# Designing a minibinder against a Nocardioides acyl-CoA thioesterase

The surface this binder covers is an exposed β-strand, with a partly aromatic helical face beside it and a small patch of strand and loop at one end. It belongs to an acyl-CoA thioesterase from an unclassified Nocardioides. Every structure and every judgment about binding here is a computational prediction, with no measurement behind it.

Target sequence: MSDTAPLHQLEFRLSYADTDPAGILYYAAWFPWMERLQSEWFWMNGLRQDQLAAEHGFWSVTCHTECDYLVPVGLFDHIRAELRVGRVGRRSFDMLHHLVRTEDQRLVGRGLIRVVTVTPSGESTPIPDLLRRHLDAWVQGHPLPADVSP

Starting binder, 77 residues: HSLEEIKRKVLEVAANRMFGNPIFSGLSSELADKLAKMFFRIKVFQDPDNDDHLRVVVTVNFEPFKKFFKLARERRQ

This is the structural model for those sequences.
């Protein structure tokens, strides 16, 4: 959709872990890759999802996911997974995923993951400032640098 | 590959990702499966004009999740 640089990306080659025995992508294969990409971005910015409550007083919870499987892919196709920010609300935000086959630069998958920020007791809460700053900066075209490399 | 197989596999992946959160650690696989069926609604849409295009939508039902989140938190203390 957008020509803007992604918030983060990773590349991988499809393997037997992603396909059925005939080498065809099994129907849930994009979900683990999208989650990995998103989790890596959080980790790179000091927002380790296993430590958010203790260090920052909130949890992130996925409340909605959409995933489009647009083009069949197979064993050993090379994929670039790109992460972008979509809607940023008061208590939730959308992360957008594009999966591109690098051999022909074709969009083969697309995802939307809606995240809600919650208190340690499970009540929704406004997106904490440290997270909101990263989301807003990217939306405004001035992404903040990561704390560490992947 | 039936729609039900697609839904089952997506449910397993979604549950594994949600229940990997440390507040949910210690759940048996049977309990995790039962809770995933309570928490998630999965819809699969196939484009009638393009057999290759599939959309999977997973939505979380927050009412039971909120109750479970509080119980899981209390158990870890």
């Amino acid at each position: 959709m957008s020509d803007t640089a992604p918030l983060h990306q990773l590349e991988f080659r499809l393997s037997y872990a992603d396909t059925d025995p005939a080498g065809i992508l099994y129907y849930a294969a994009w979900f683990p890759w999208m989650e990995r990409l998103q989790s890596e971005w959080f980790w790179m910015n000091g927002l380790r999802q296993d430590q958010l409550a203790a260090e920052h007083g909130f949890w992130s919870v996925t409340c909605h996911t959409e995933c489009d499987y647009l083009v069949p892919v197979g064993l050993f196709d090379h994929i670039r997974a790109e992460l972008r920010v979509g809607r940023v609300g008061r208590r939730s935000f959308d992360m957008l995923h594009h999966l591109v086959r690098t051999e022909d630069q074709r969009l083969v998958g697309r995802g939307l993951i809606r995240v809600v920020t919650v208190t340690p007791s499970g009540e929704s809460t406004p997106i904490p400032d440290l997270l909101r700053r990263h989301l807003d900066a990217w939306v405004q075209g001035h992404p903040l640098p990561a704390d560490v490399s992947p | 590959h039936s729609l039900e197989e697609i839904k089952r596999k997506v449910l397993e992946v979604a549950a594994n990702r949600m229940f990997g959160n440390p507040i949910f650690s210690g759940l048996s696989s049977e309990l995790a499966d039962k809770l995933a069926k309570m928490f998630f609604r999965i819809k699969v849409f196939q484009d009638p004009d393009n057999d290759d295009h599939l959309r999977v939508v997973v939505t979380v039902n927050f009412e039971p999740f909120k109750k479970f989140f509080k119980l899981a938190r209390e158990r870890r203390q």

The binder's strand, from L54 to V60, pairs through its backbone with target residues C63 to Y69. Its first helix lies across target Y27, A28, F31 and P32, while its C-terminal helix reaches target W59, V61 and the stretch around G122. Mutations always refer to the binder, and each variant is compared with the reference, the best design so far.

## 1. R55→P/K70→L

R55→P/K70→L ranks far lower than the starting design. Binder R55 forms salt bridges with target E66 and D68, and binder K70 with target E123; the variant has no reliable docked structure. Both charges are gone, and proline also fits poorly within a paired strand, so several explanations are possible.

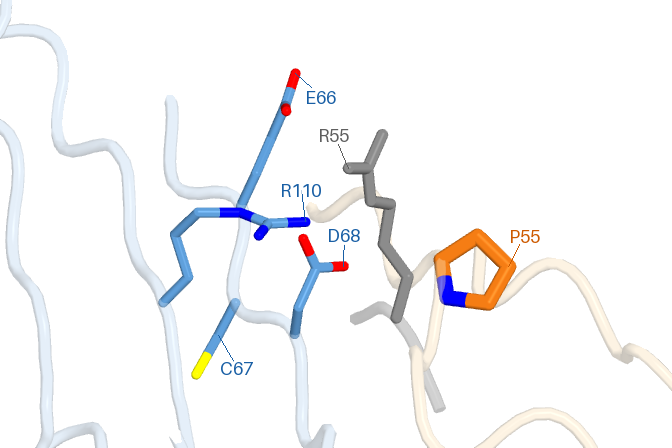
R55→P overlaid on the earlier pose, with the old side chain in gray, the new one in orange, and target E66, C67, D68 and R110 in blue. These views use one predicted model apiece and draw its polar contacts as dashes; the text counts only contacts that most of the models share.

## 2. V58→T/F62→V

With V58→T/F62→V, predicted binding is essentially unchanged. The threonine keeps the strand pairing and trades valine's contact with target F31 for hydrogen bonds to target H64 and T65, which may compensate. Binder F62 only grazes target V61 here, so valine has little to lose. The reference stays.

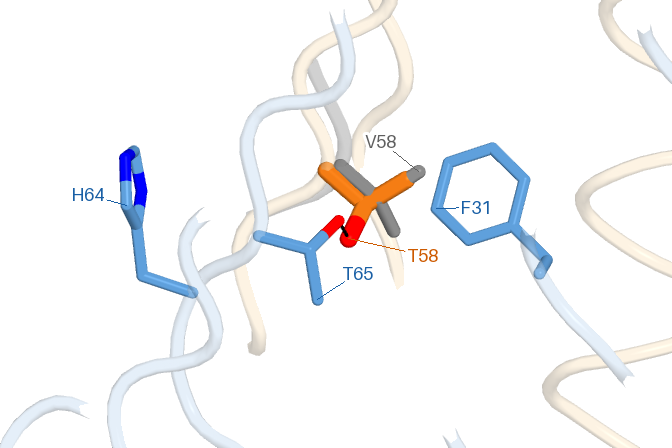
V58→T beside target F31, H64 and T65.

## 3. H53→Y/F69→Y

H53→Y/F69→Y is predicted to boost binding. In the loop before the binder's strand, histidine rests on target L70; tyrosine keeps that contact and also lies against target D68 and hydrogen-bonds to it. Binder Y69 touches the same target residues as the phenylalanine, W59, S121 and G122. The new contacts favor position 53 as the cause, though this pair cannot establish it. Both mutations enter the reference.

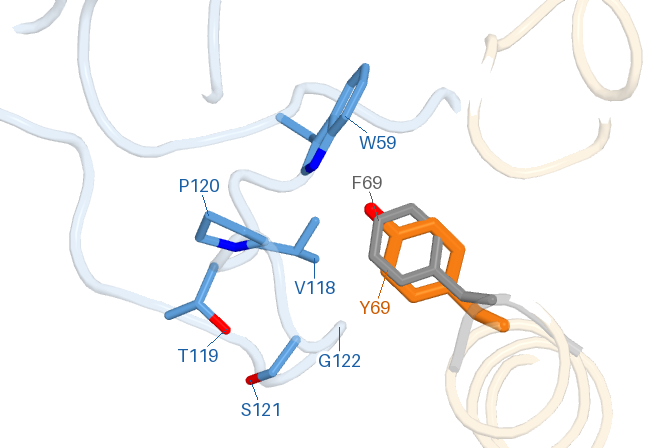
F69→Y with target W59 and V118 through G122.

## 4. L54→W/F65→M

The L54→W/F65→M variant ranks lower. Tryptophan meets target Y27 and Y69 just as leucine does, gaining no partner for its bulk. In the C-terminal helix, methionine fails to hold the contact that F65 makes with target V61. That is the more visible loss, but either mutation could contribute.

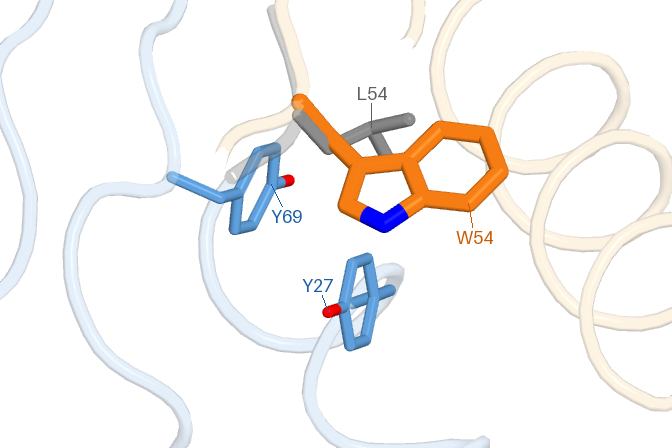
L54→W with target Y27 and Y69.

## 5. R17→H/V56→A

Combining R17→H/V56→A is predicted to diminish binding. In the first helix, histidine touches target P32 but gives up arginine's salt bridge to target E35. On the strand, alanine keeps the backbone bond to target C67 and still meets F31, but is too short to reach target Y69. The two losses cannot be separated.

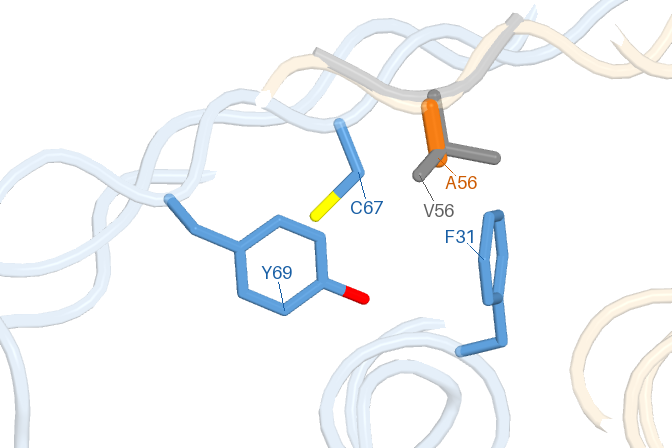
V56→A near target F31, C67 and Y69.

## 6. Y69→F

Reverting Y69→F leaves the ranking about level. The phenylalanine still touches target W59, although contacts with target S121 and G122 fade, as do those between binder R73 and target P120. The hydroxyl thus seems dispensable, which points to H53→Y as the source of the gain in variant 3. The reference retains tyrosine.

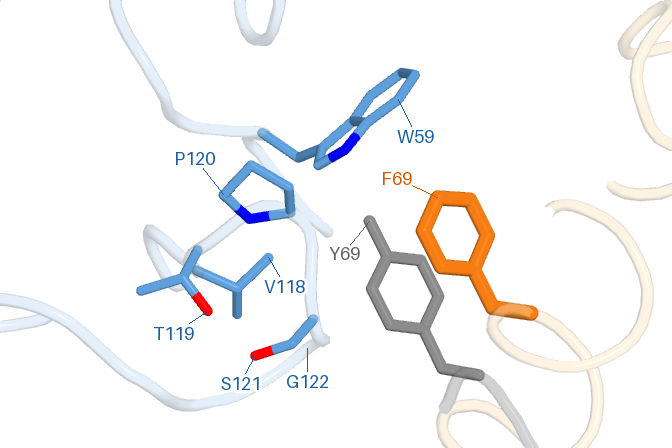
Y69→F with target W59 and V118 through G122.

## 7. R17→M

R17→M ranks higher. Arginine pairs with target E35, whereas methionine lies across target F31, P32 and E35. Nearby, binder K9 picks up target I24 and L25, and binder V10 picks up A28. A flexible nonpolar chain covering the aromatic and proline rings is apparently worth more than the salt bridge, which would have to compete with water. M17 is carried forward.

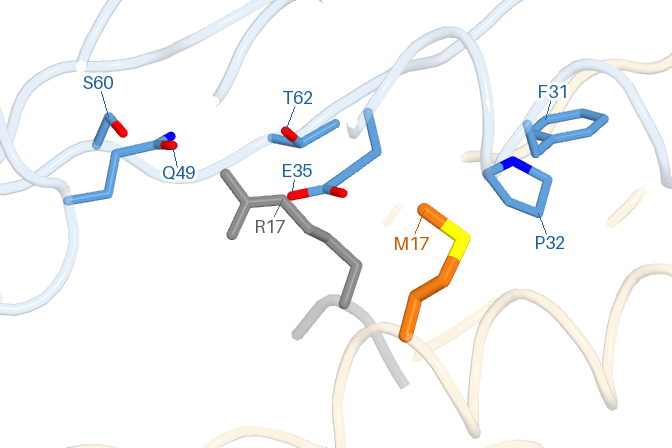
R17→M among target F31, P32, E35, Q49, S60 and T62.

## 8. L54→I/Y69→F

Predicted binding diminishes with L54→I/Y69→F. Isoleucine keeps the backbone bond to target Y69 and the contact with target Y27, but no longer nestles against target Y69. Binder residue 69 touches target W59 either way, and that swap was neutral earlier. Isoleucine, which branches closer to the backbone than leucine, is therefore the likelier cause.

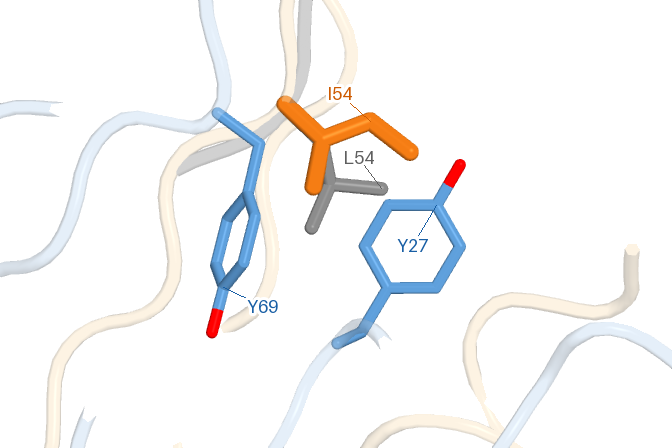
L54→I with target Y27 and Y69.

## 9. E5→K/V56→P

For E5→K/V56→P, the ranking is far lower. In the reference, binder E5 touches target I24, while V56 sits against target F31 and Y69 and pairs with the backbone of C67. No credible complex emerges for the variant. Proline lacks the amide hydrogen used in strand pairing, making it the natural suspect, though the charge reversal may matter too.

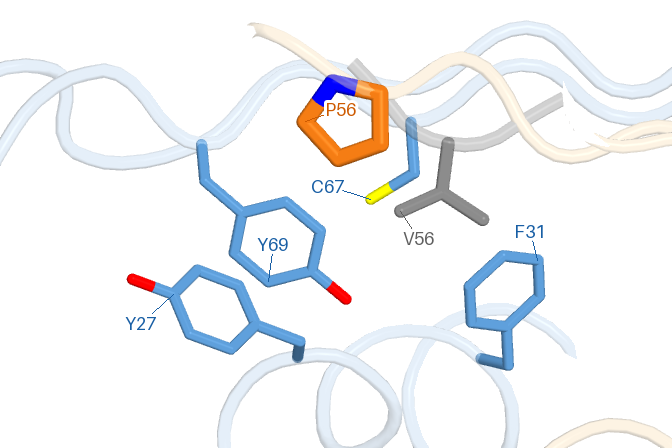
V56→P overlaid on the earlier pose, with target Y27, F31, C67 and Y69.

## 10. L54→N

On its own, L54→N is predicted to diminish binding. Asparagine preserves the backbone pairing, touches target Y27 and even hydrogen-bonds to it, but loses the side-chain contact with target Y69. A polar bond seems poor compensation for leucine's nonpolar fit against both rings.

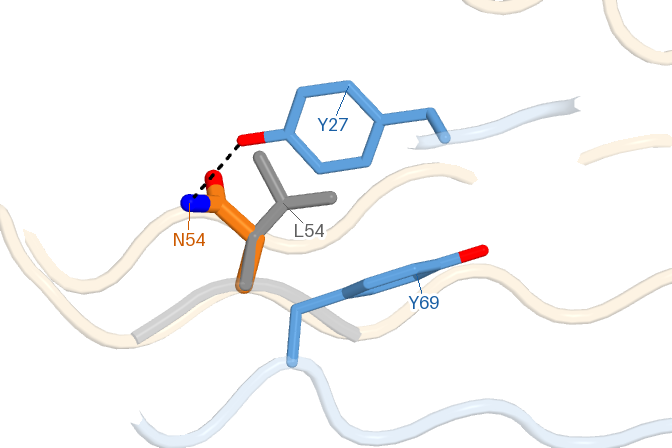
L54→N with target Y27 and Y69.

## 11. K9→E/V56→T

K9→E/V56→T falls far lower in the ranking. Binder K9 normally lies along target I24 and L25, and V56 against target F31 and Y69, but the variant cannot be placed with confidence. Threonine brings a hydroxyl into an aromatic niche, and glutamate shortens the side chain at position 9 and reverses its charge. Either could be costly.

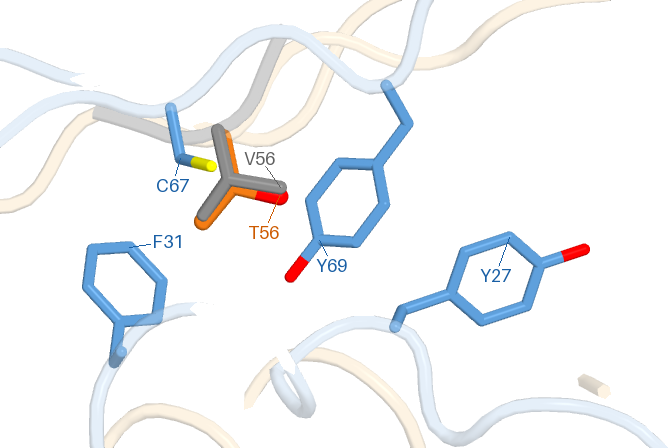
V56→T with target Y27, F31, C67 and Y69.

## 12. I23→P/T59→N

The pair I23→P/T59→N is predicted to boost binding. Binder position 23, in a loop, has no lasting target contact before or after, and asparagine hydrogen-bonds to target H64 as threonine did. Elsewhere, small contacts come and go without explaining the gain. Proline may stiffen the loop, but that is conjecture. Both mutations join the reference.

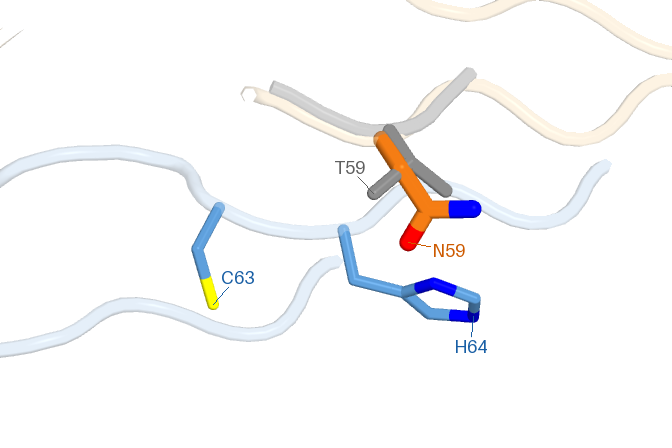
T59→N beside target C63 and H64.

## 13. F62→M/F65→T

F62→M/F65→T ranks lower. By now binder F62 covers target V61 and V118, and F65 covers target W59 and V61. Methionine shifts to target C63, threonine makes no steady contact, and binder K66 loses its salt bridge to target E123. Removing both rings probably loosens the C-terminal helix on this hydrophobic patch.

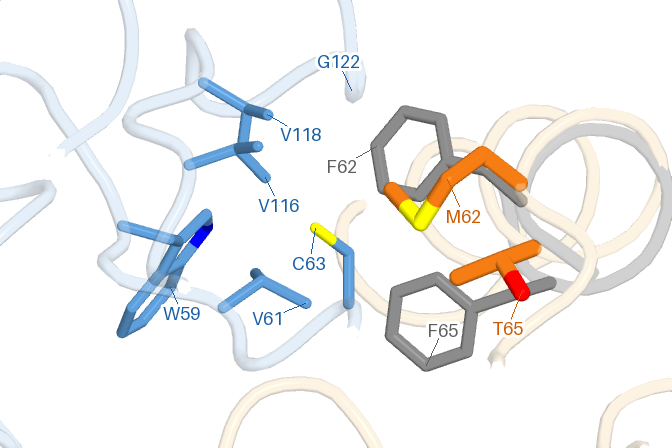
F62→M/F65→T with target W59, V61, C63, V116, V118 and G122.

## 14. L54→R/V58→E

Introducing L54→R/V58→E is predicted to diminish binding sharply. The backbone bonds at both positions survive, yet arginine loses the side-chain contact with target Y69 and glutamate loses that with target F31. Both put charge on the face of the strand that meets the target's aromatic rings, where shedding water is probably expensive.

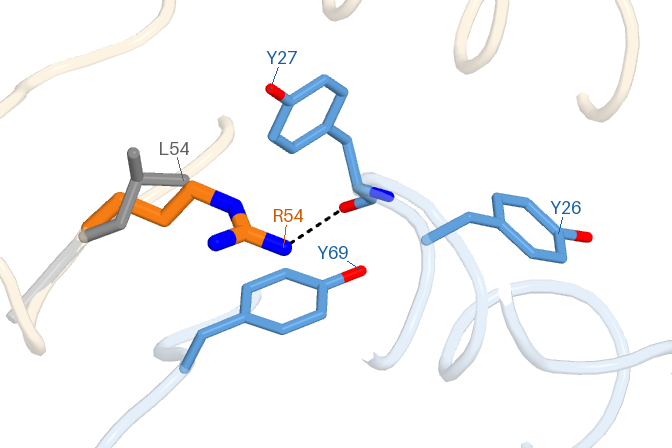
L54→R near target Y26, Y27 and Y69.

## 15. H1→Y/R55→L

H1→Y/R55→L ranks far lower. Binder H1 touches target I24 in the reference, and the variant yields no dependable pose. Leucine, unlike proline, suits a strand but cannot form the salt bridges of R55 to target E66 and D68. This strengthens the case for the charge, although the terminal tyrosine is not tested alone.

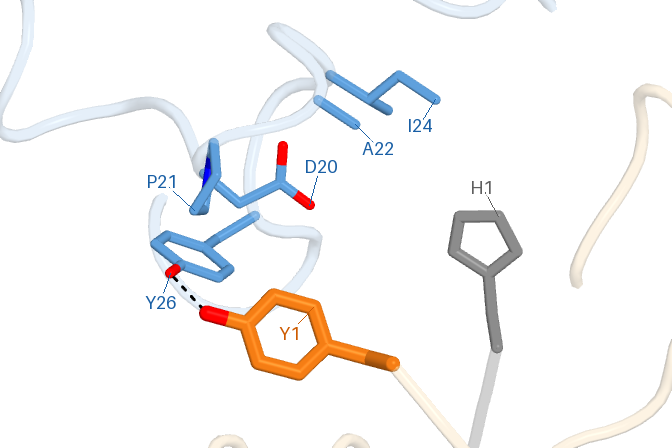
H1→Y near target D20, P21, A22, I24 and Y26.

## 16. Y53→F/K66→F

With Y53→F/K66→F, the design ranks lower. Binder F53 still touches target D68 and L70 but cannot hydrogen-bond to D68. Binder F66 spreads over target W59, V61, V118 and G122 at the price of lysine's salt bridge to E123. Binder R55 also loses target E66, and binder F65 loses V61. The added nonpolar contact apparently does not repay these combined losses.

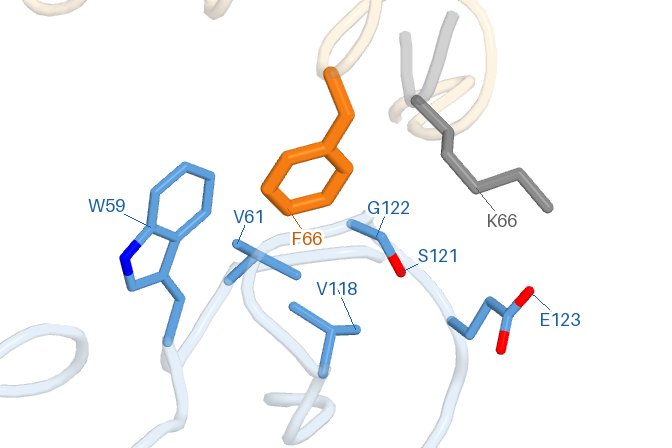
K66→F among target W59, V61, V118, S121, G122 and E123.

## 17. L54→H/R55→M

A steep drop in predicted binding follows L54→H/R55→M. No trustworthy binding mode remains to inspect. The pair removes both the leucine against target Y27 and Y69 and the arginine facing target E66 and D68, so it plausibly weakens both faces of the strand at once.

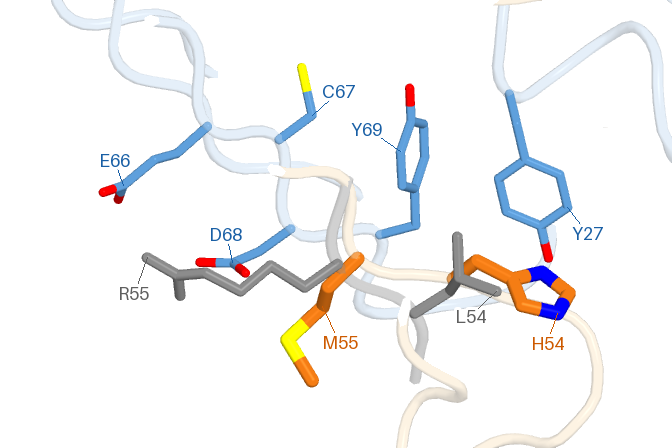
L54→H/R55→M overlaid on the earlier pose, with target Y27 and E66 through Y69.

## 18. L54→Y/V56→A

The combination L54→Y/V56→A ranks far lower. The new tyrosine keeps leucine's partners and adds a hydrogen bond to the backbone of target Y27, while alanine again loses target Y69. Binder E5 and I6 also let go of target I24. A larger residue beside a smaller one may disturb how the first helix sits, though neither mutation is isolated.

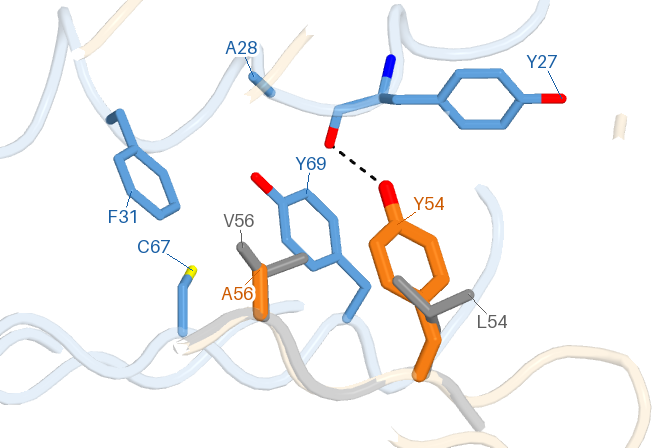
L54→Y/V56→A with target Y27, A28, F31, C67 and Y69.

## 19. V57→S/F62→E

V57→S/F62→E is predicted to diminish binding greatly. Binder residue 57 only skims target H64, T65 and E66 in either form, while glutamate abandons the contacts of F62 with target V61 and V118. Valine was tolerated at 62 when that site made little contact, so charge beside a nonpolar patch may be the trouble. Serine may also make the strand less stable.

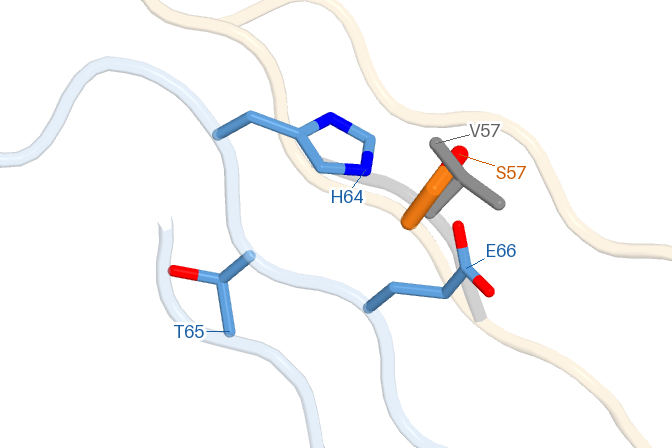
V57→S opposite target H64, T65 and E66.

## What this target wants from a binder

The best design is variant 12, carrying R17→M/I23→P/H53→Y/T59→N/F69→Y. It ranks far higher than the start, and its interface is predicted with confidence.

Final binder: HSLEEIKRKVLEVAANMMFGNPPFSGLSSELADKLAKMFFRIKVFQDPDNDDYLRVVVNVNFEPFKKFYKLARERRQ

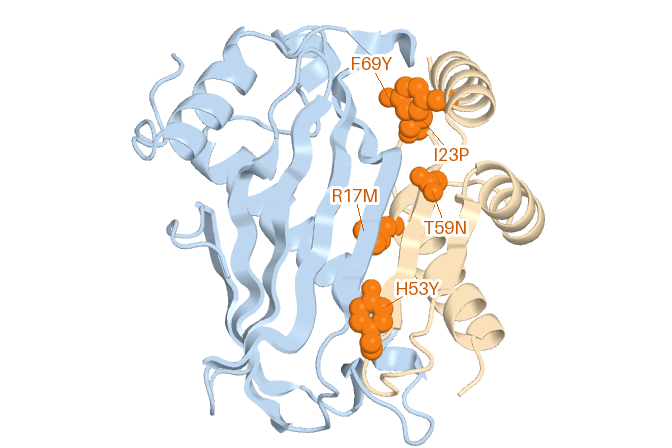
The final complex, with the target in pale blue, the binder in pale orange and the side chains that differ from the start as orange spheres.

The predictions favor a binder strand paired along target C63 to Y69, with chemically distinct faces. Toward target Y27, F31 and Y69 they favor medium-sized nonpolar residues: leucine at binder 54, where every replacement tried ranks lower, valine at 56, and valine or threonine at 58. On the other face they favor arginine at 55 against target E66 and D68, supported by tyrosine at 53 bonding to D68. Threonine or asparagine at 59 can hydrogen-bond to target H64.

On the flanks, the predictions prefer methionine at binder 17 over target F31 and P32. The best design also keeps phenylalanines at 62 and 65 on target W59, V61 and V118, and lysine at 66 beside target E123. Either phenylalanine or tyrosine serves at binder 69. Many of these preferences rest on paired mutations and remain tentative.

The changes to avoid, by these predictions, are proline within the pairing strand, charge against the hydrophobic patches, a smaller or more polar residue at 56, and loss of the arginine at 55. An extra hydrogen bond or a bigger ring is no guarantee of better predicted binding when it displaces a side chain that already fits.